Designing a minibinder against a Sel1 repeat protein

The target, a Sel1 repeat family protein from Pseudomonadota: MLENLHSNPNNLTKLETLTNEGNADVAYMLGWCYFKGERLPKDFDKSMAWLEKAKTLGDDRAEELMVYCRFLQIAELSKKYE

The starting binder, 89 residues long: SRRERLEERLEELRREFRRLRRESDREEARFERLFGSFFANRSGMSPAAIRSYYERGNDIYDIYYRIKRKMGRVSAEIREVREQLEELQ

Here is the predicted structure of the unmutated complex.
């Protein structure tokens, strides 16, 4: 189901549905995929959004990755507006 | 003259951009120190400590993001004023 998420929107929709039904592990996995750029294009804003959902659903790994994610968001911003 | 007013406006905008740049650098330095501390102490860190680092990082991120947005607006206005000056030769 994780394979080719960016090229198969049906698989991503299924994972999103599982998260809406309260699956914290799926929310964390989506956050991880956006963080690493594995199976989905790297996107720290989307990663943070999914990790926040995972945290809300009770995942205890999410806050640590959110620290790294926030740092990388700042690193991207530092490259803007010389 | 219109040229003189535009030149004065351009200098105002450049001063504001430099001020924002200094603020941005200060917040970036604050965040670099916070992350360096997190990275150095990560082994064995409690969940409460991780949460504290996240919350402190969020506070800095919100300020930094706002500064960068302001820099973008000032930069765009500088470009506009420069274009108007170019039209006057």
């Amino acid at each position: 189901m994780l394979e080719n998420l960016h090229s198969n929107p049906n698989n991503l929709t299924k994972l999103e549905t599982l998260t809406n039904e309260g699956n914290a592990d799926v929310a964390y996995m989506l956050g991880w995929c956006y963080f690493k750029g594995e199976r989905l294009p790297k996107d720290f804003d989307k990663s943070m959004a999914w990790l926040e959902k995972a945290k809300t659903l009770g995942d205890d790994r999410a806050e640590e990755l959110m620290v790294y994610c926030r740092f990388l968001q700042i690193a991207e911003l530092s490259k803007k507006y010389e | 003259s219109r040229r003189e007013r535009l030149e004065e406006r351009l200098e105002e905008l450049r001063r504001e951009f430099r001020r924002l740049r200094r603020e941005s650098d200060r917040e970036e330095a604050r965040f670099e120190r916070l992350f360096g501390s997190f990275f150095a102490n990560r082994s064995g860190m409690s969940p409460a400590a991780i949460r504290s680092y996240y919350e402190r990082g969020n506070d800095i991120y919100d300020i930094y993001y706002r500064i960068k947005r302001k820099m973008g607006r000032v930069s765009a206005e500088i470009r506009e004023v420069r274009e108007q000056l170019e039209e006057l030769q």

The site is a mostly helical stretch of the target, running from acidic Glu63 and Glu64 past hydrophobic Val67, Tyr68, Phe71, Ile74 and Leu77 to Tyr81 in the terminal loop. The binder meets it with two helices and their connecting loop. Every structure here is modelled, and every verdict on binding comes from a prediction of the interface, not a measurement. Each variant is built on and compared with the parent, meaning the best design so far.

1. Might editing Arg42 to Tyr, Asn58 to Gln and Tyr65 to Trp be expected to weaken binding? Yes, far poorer binding is expected. In the parent, loop residue Arg42 forms a salt bridge with target Glu64, while on the second helix Asn58 hydrogen-bonds to target Arg70 and Tyr65 rests against target Leu77. The variant cannot be placed reliably. Lost charge pairing or added bulk could be responsible.

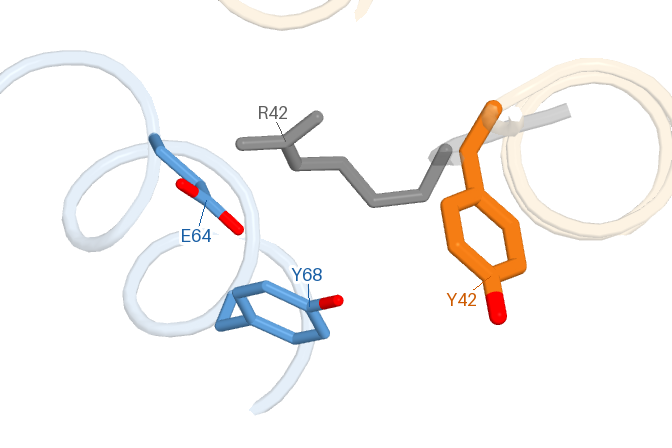
Arg42 to Tyr near target Glu64 and Tyr68, with the variant laid onto the parent's pose, the old side chain gray, the new one orange and target residues blue. Here and below, any dashes link polar atoms that lie close in one sampled model; only those that persist from model to model count as bonds in the text.

2. Does Phe38 to Met improve predicted binding? No, it declines. From the first helix, Phe38 lies against target Val67 and Tyr68; with Met there, no dependable pose emerges. A flat, rigid ring probably suits this patch better than a flexible chain.

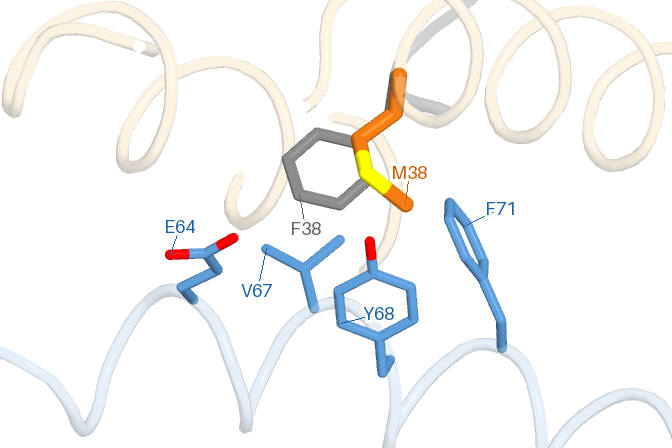
Phe38 to Met, with target Val67, Tyr68 and Phe71.

3. Should Glu28 to Ser be considered a downgrade? No, it is a predicted upgrade and becomes the parent. Glu28, on the first helix, only grazes target Ser78, and Ser makes no lasting contact. Elsewhere, binder Leu34 reaches target Phe71, Tyr53 reaches target Val67, and Arg42 gains a hydrogen bond to target Tyr68, though some packing by Phe35 and Arg42 is lost. Removing a charge from the rim may let the binder settle differently.

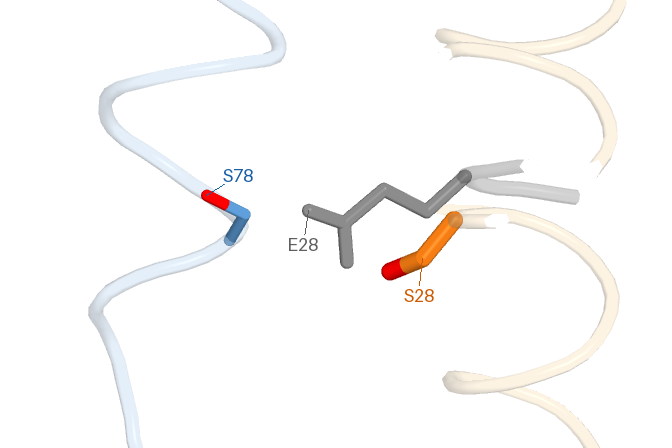
Glu28 to Ser, with target Ser78.

4. If only better binders are worth keeping, does Tyr54 to Arg qualify? It does not; predicted binding falls sharply. Tyr54, on the second helix, covers target Met48, Met66 and Val67, whereas Arg finds no steady partner. In this parent, nothing seems to compensate for the lost hydrophobic packing.

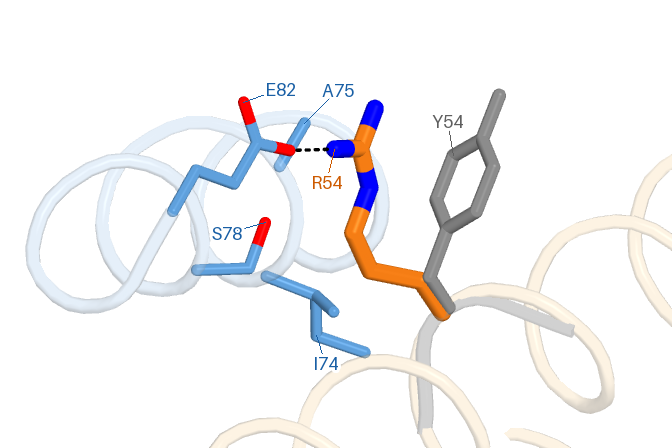
Tyr54 to Arg, with the old binder laid onto the new pose and target Ile74, Ala75, Ser78 and Glu82 drawn.

5. Which is predicted to bind more tightly, the parent or a variant with Ile50 to Leu, Tyr54 to Arg and Tyr64 to Gln? The variant, which becomes the parent. Arg54 now lies against target Met66 and forms a salt bridge with target Glu63, as binder Arg51 loses its own, although it also sits near the like charge of target Lys55. Leu50 keeps Ile's contacts with target Glu63 and Glu64. Gln64 retains target Leu77 but gives up Ile74 and Ser78. Since Arg54 fares badly alone, one or both companion edits apparently change what this position can do.

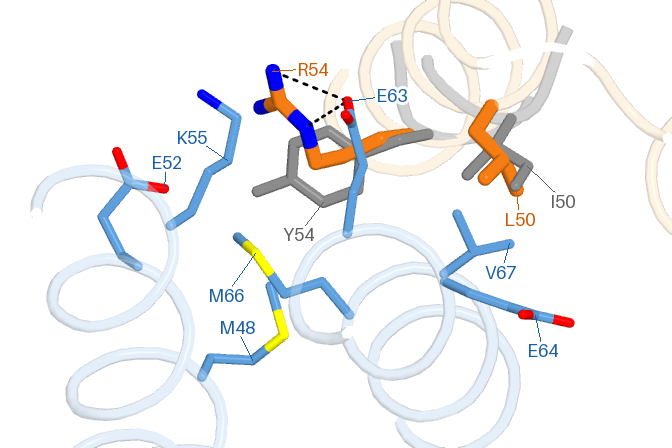
Tyr54 to Arg and Ile50 to Leu, with target residues including Lys55, Glu63, Glu64 and Met66.

6. Might Phe35 to Val be expected to bind more poorly? No, binding should be similar, and the parent stays. Both side chains reach target Phe71 from the first helix, and binder Arg42 gains a salt bridge with target Glu64. A ring seems unnecessary at position 35.

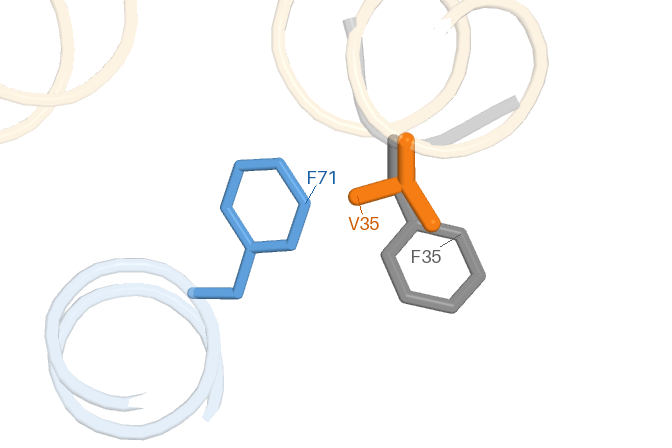
Phe35 to Val, with target Phe71.

7. Compared with the parent, does Lys68 to Gln improve predicted binding? No, it weakens it. Lys68, on the second helix, runs along target Leu77, Ser78 and Lys80 and hydrogen-bonds to the backbone of the latter two. Gln keeps only the Leu77 contact, and binder Ser75 leaves target Tyr81. Lysine's reach and charged tip probably suit the carbonyls exposed where the target helix ends.

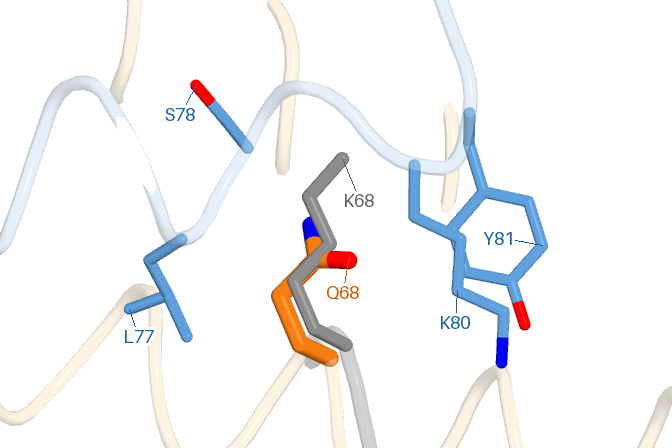
Lys68 to Gln, with target Leu77, Ser78, Lys80 and Tyr81.

8. Is the combination of Arg21 to Lys, Leu50 to Phe and Lys68 to Ala a downgrade? Yes, the prediction is a large one. Position 21, on the first helix, stays marginal near target Tyr81, and Phe50 meets the same target glutamates as Leu. Ala68 cannot make lysine's hydrogen bonds and merely brushes target Leu77 and Tyr81. A new backbone bond from binder Gly72 to target Tyr81 does not compensate. Losing Lys68 is a plausible cause, given variant 7, though the other edits may contribute.

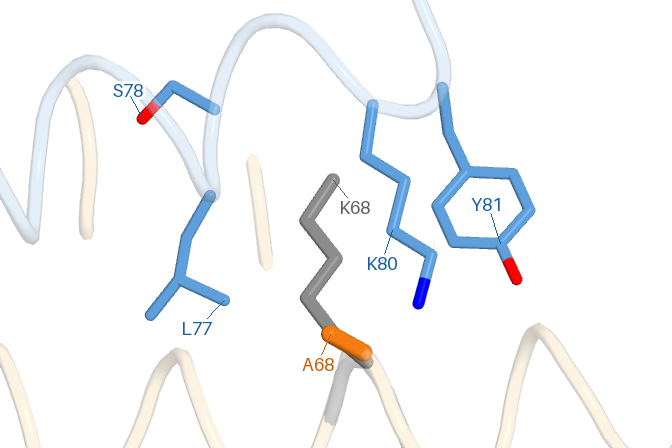
Lys68 to Ala, with target Leu77, Ser78, Lys80 and Tyr81.

9. Do Leu50 to Lys, Arg54 to Tyr and Asn58 to Trp together qualify as an improvement? They do not; expected binding drops steeply, and no credible pose remains. The edits replace the residue lying against target Glu63 and Glu64, the salt bridge to Glu63 and the hydrogen bond to target Arg70. Tyr54 is accommodated in earlier parents, so its new neighbours may be the difficulty.

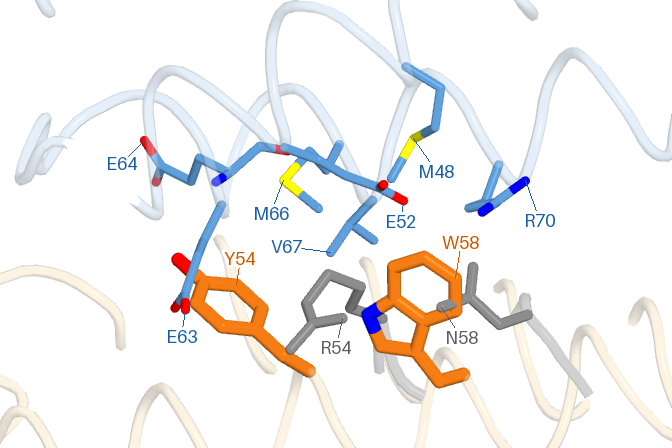
Arg54 to Tyr and Asn58 to Trp, with target residues including Glu63, Met66 and Arg70.

10. Compare the parent with a variant carrying Leu34 to Phe, Arg42 to Leu and Leu50 to Val: which should bind more tightly? The parent, by a wide predicted margin. Leu34 sits snugly against target Phe71, which Phe34 hardly reaches. Leu42 touches target Glu64 but cannot pair with its charge, and the shorter Val50 keeps target Glu63 while losing Glu64. Binder Gln64, Lys68 and Ser75 also lose contacts, suggesting a poorer fit along the whole site.

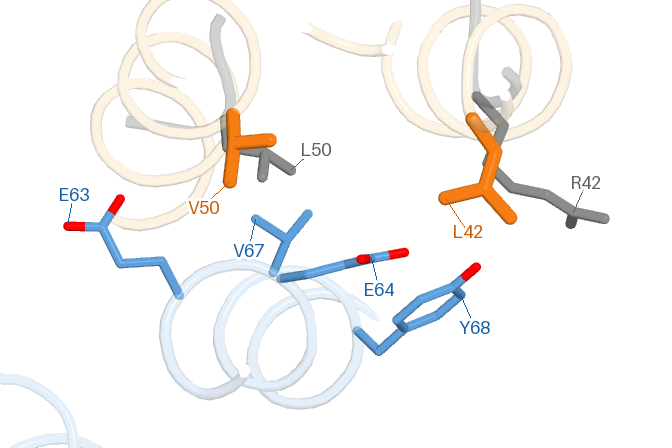
Leu50 to Val and Arg42 to Leu, with target Glu63, Glu64, Val67 and Tyr68.

11. Might Ile60 to Phe, Tyr61 to Phe and Lys68 to Arg be expected to bind more poorly? Yes, much poorer binding is predicted, with no trustworthy pose. In the parent's second helix, Ile60 meets target Ile74, Tyr61 spans target Arg70, Gln73, Ile74 and Leu77, and Lys68 bonds to the target backbone. These edits look conservative, but an added ring, a missing hydroxyl or a broader charged tip could each upset a close fit.

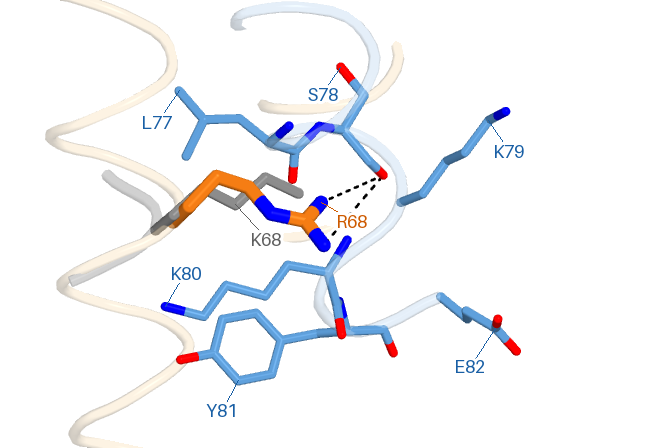
Lys68 to Arg, with target residues Leu77 through Glu82.

12. Does predicted binding improve with Ser28 to Val, Phe35 to Arg and Ala48 to Gly? Yes, it improves, and this variant becomes the parent. Val28 skims target Ser78 as Ser does, Arg35 takes over Phe's contact with target Phe71, and position 48, on the second helix, has no steady contact either way. Arginine can lie favorably against an aromatic ring, but the contacts do not explain the gain or single out an edit.

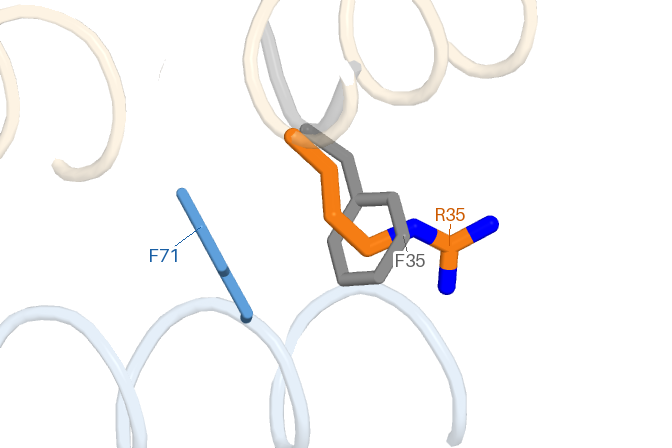
Phe35 to Arg, with target Phe71.

13. Should Phe31 to Leu count as a downgrade? No, it is predicted to be a lateral move, so the parent stays. From the first helix, Phe31 covers target Phe71, Ile74 and Ala75. Leu misses Ala75, and binder Arg51 slips off target Glu63, but the remaining hydrophobic contact appears sufficient.

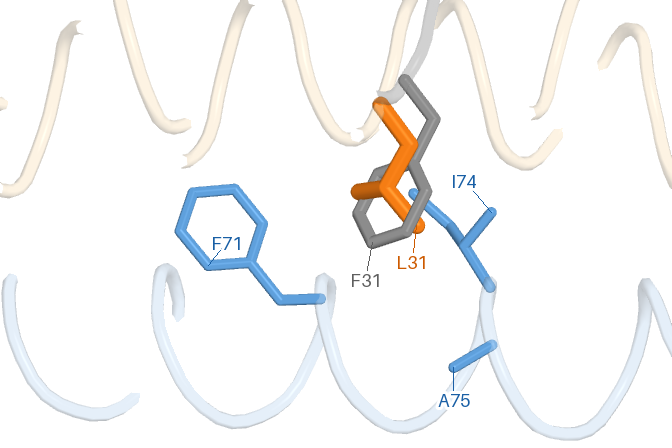
Phe31 to Leu, with target Phe71, Ile74 and Ala75.

14. Does a variant with Phe31 to Ile, Arg54 to Glu and Gly72 to Trp earn a place? It does not; predicted binding goes down. Ile31 keeps the same target partners as Leu does in variant 13. Glu54 forms a salt bridge with target Lys55, but now faces the like charge of target Glu63 and loses Met66. Trp72, on the second helix, settles against target Tyr81 while binder Met71 and Ser75 lose it. Either exchange may cost more than it returns.

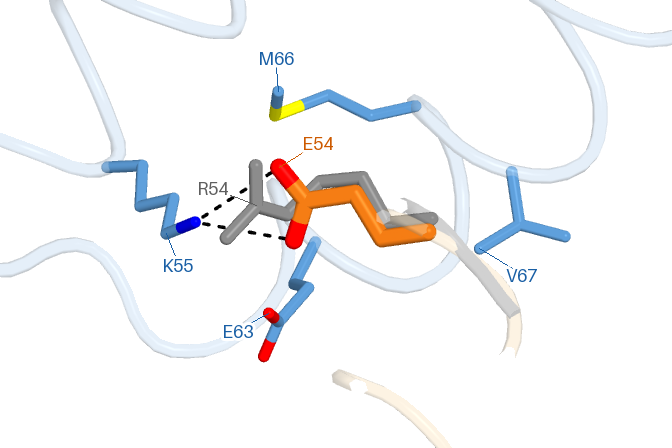
Arg54 to Glu, with target Lys55, Glu63, Met66 and Val67.

15. Which should bind more tightly, the parent or a variant with Phe31 to Trp, Arg54 to Trp and Met71 to Phe? The parent does, in the prediction. Trp31 keeps Phe's partners and adds a hydrogen bond to the backbone of target Phe71. Phe71 of the binder replaces Met against target Tyr81. Trp54 spreads over target Met48, Met66, Val67 and Arg70 but gives up the salt bridge to Glu63, and binder Arg51 and Tyr53 lose their packing. The larger rings may displace useful neighbours.

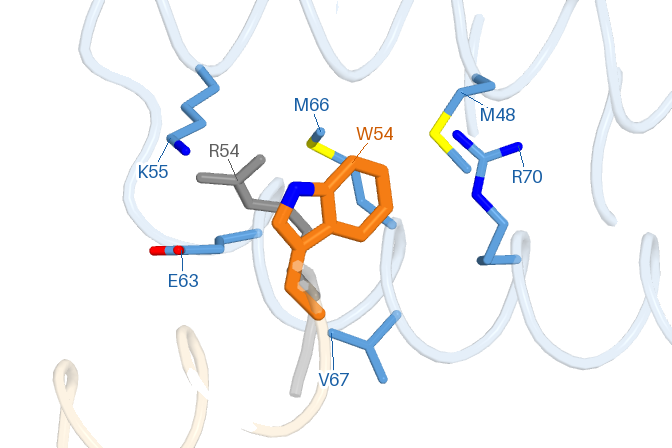
Arg54 to Trp, with target residues including Met48, Glu63, Met66, Val67 and Arg70.

16. Might Arg42 to Met, Gly57 to Met and Ser75 to Met be expected to weaken binding? Yes, the predicted loss is large, and the pose becomes uncertain. Met42 cannot keep the parent's salt bridge with target Glu64. On the second helix, Gly57 lies just within reach of target Arg70 and Ile74, and Ser75 touches target Tyr81, so longer side chains may crowd either spot.

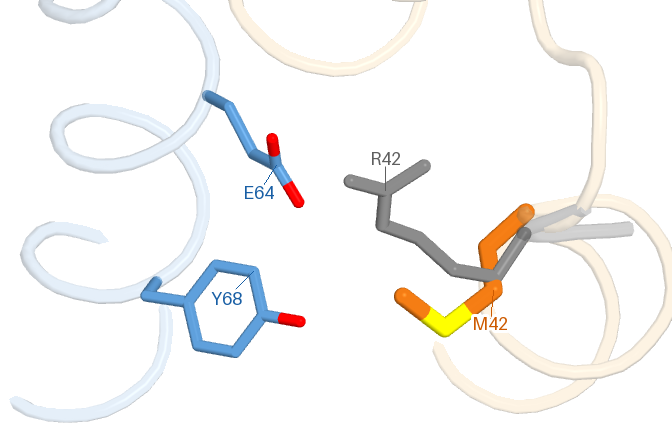
Arg42 to Met, with the variant laid onto the parent's pose and target Glu64 and Tyr68 drawn.

17. Against the parent, does Phe39 to Trp improve predicted binding? No, it is on a par, and the parent stays. Either ring rests against target Tyr68 from the first helix, and the larger one finds no new partner.

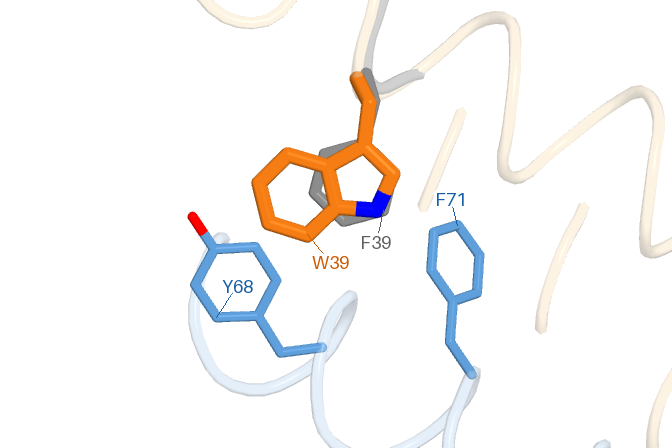
Phe39 to Trp, with target Tyr68 and Phe71.

The best design overall is variant 12: SRRERLEERLEELRREFRRLRRESDREVARFERLRGSFFANRSGMSPGALRSYRERGNDIYDIQYRIKRKMGRVSAEIREVREQLEELQ

It carries Glu28 to Val, Phe35 to Arg, Ala48 to Gly, Ile50 to Leu, Tyr54 to Arg and Tyr64 to Gln. It is predicted to bind far better than the starting design, and its interface is modelled with confidence.

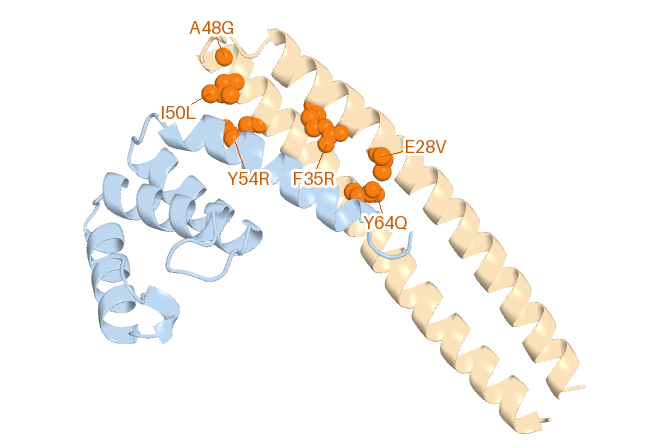
The whole final complex, with the target pale blue, the binder pale orange and side chains that differ from the start as orange spheres.

The predictions favor a hydrophobic centre with polar anchors at either end. In the centre, binder Phe38 covers target Val67, Tyr68 and Phe71, supported by Leu34, Ile60, Tyr61, Phe or Leu at 31, and Phe or Trp at 39. Position 35 is permissive, accepting Phe, Val or Arg. At the acidic end, the favored arrangement pairs binder Arg42 with target Glu64 and Arg54 with target Glu63, the latter only in the company of Leu50 and Gln64. At the other end, binder Lys68 bonds to the backbone of target Ser78 and Lys80, while Met71 and Ser75 meet target Tyr81. A small, uncharged residue suits the rim at 28.

The clearest things to avoid are Met at 38, Gln at 68 and Arg54 introduced alone. Replacing Arg42 or Asn58, which bonds to target Arg70, also accompanies large predicted losses, though always alongside other edits. Extra bulk brings no predicted gain in these variants, even where it adds contacts.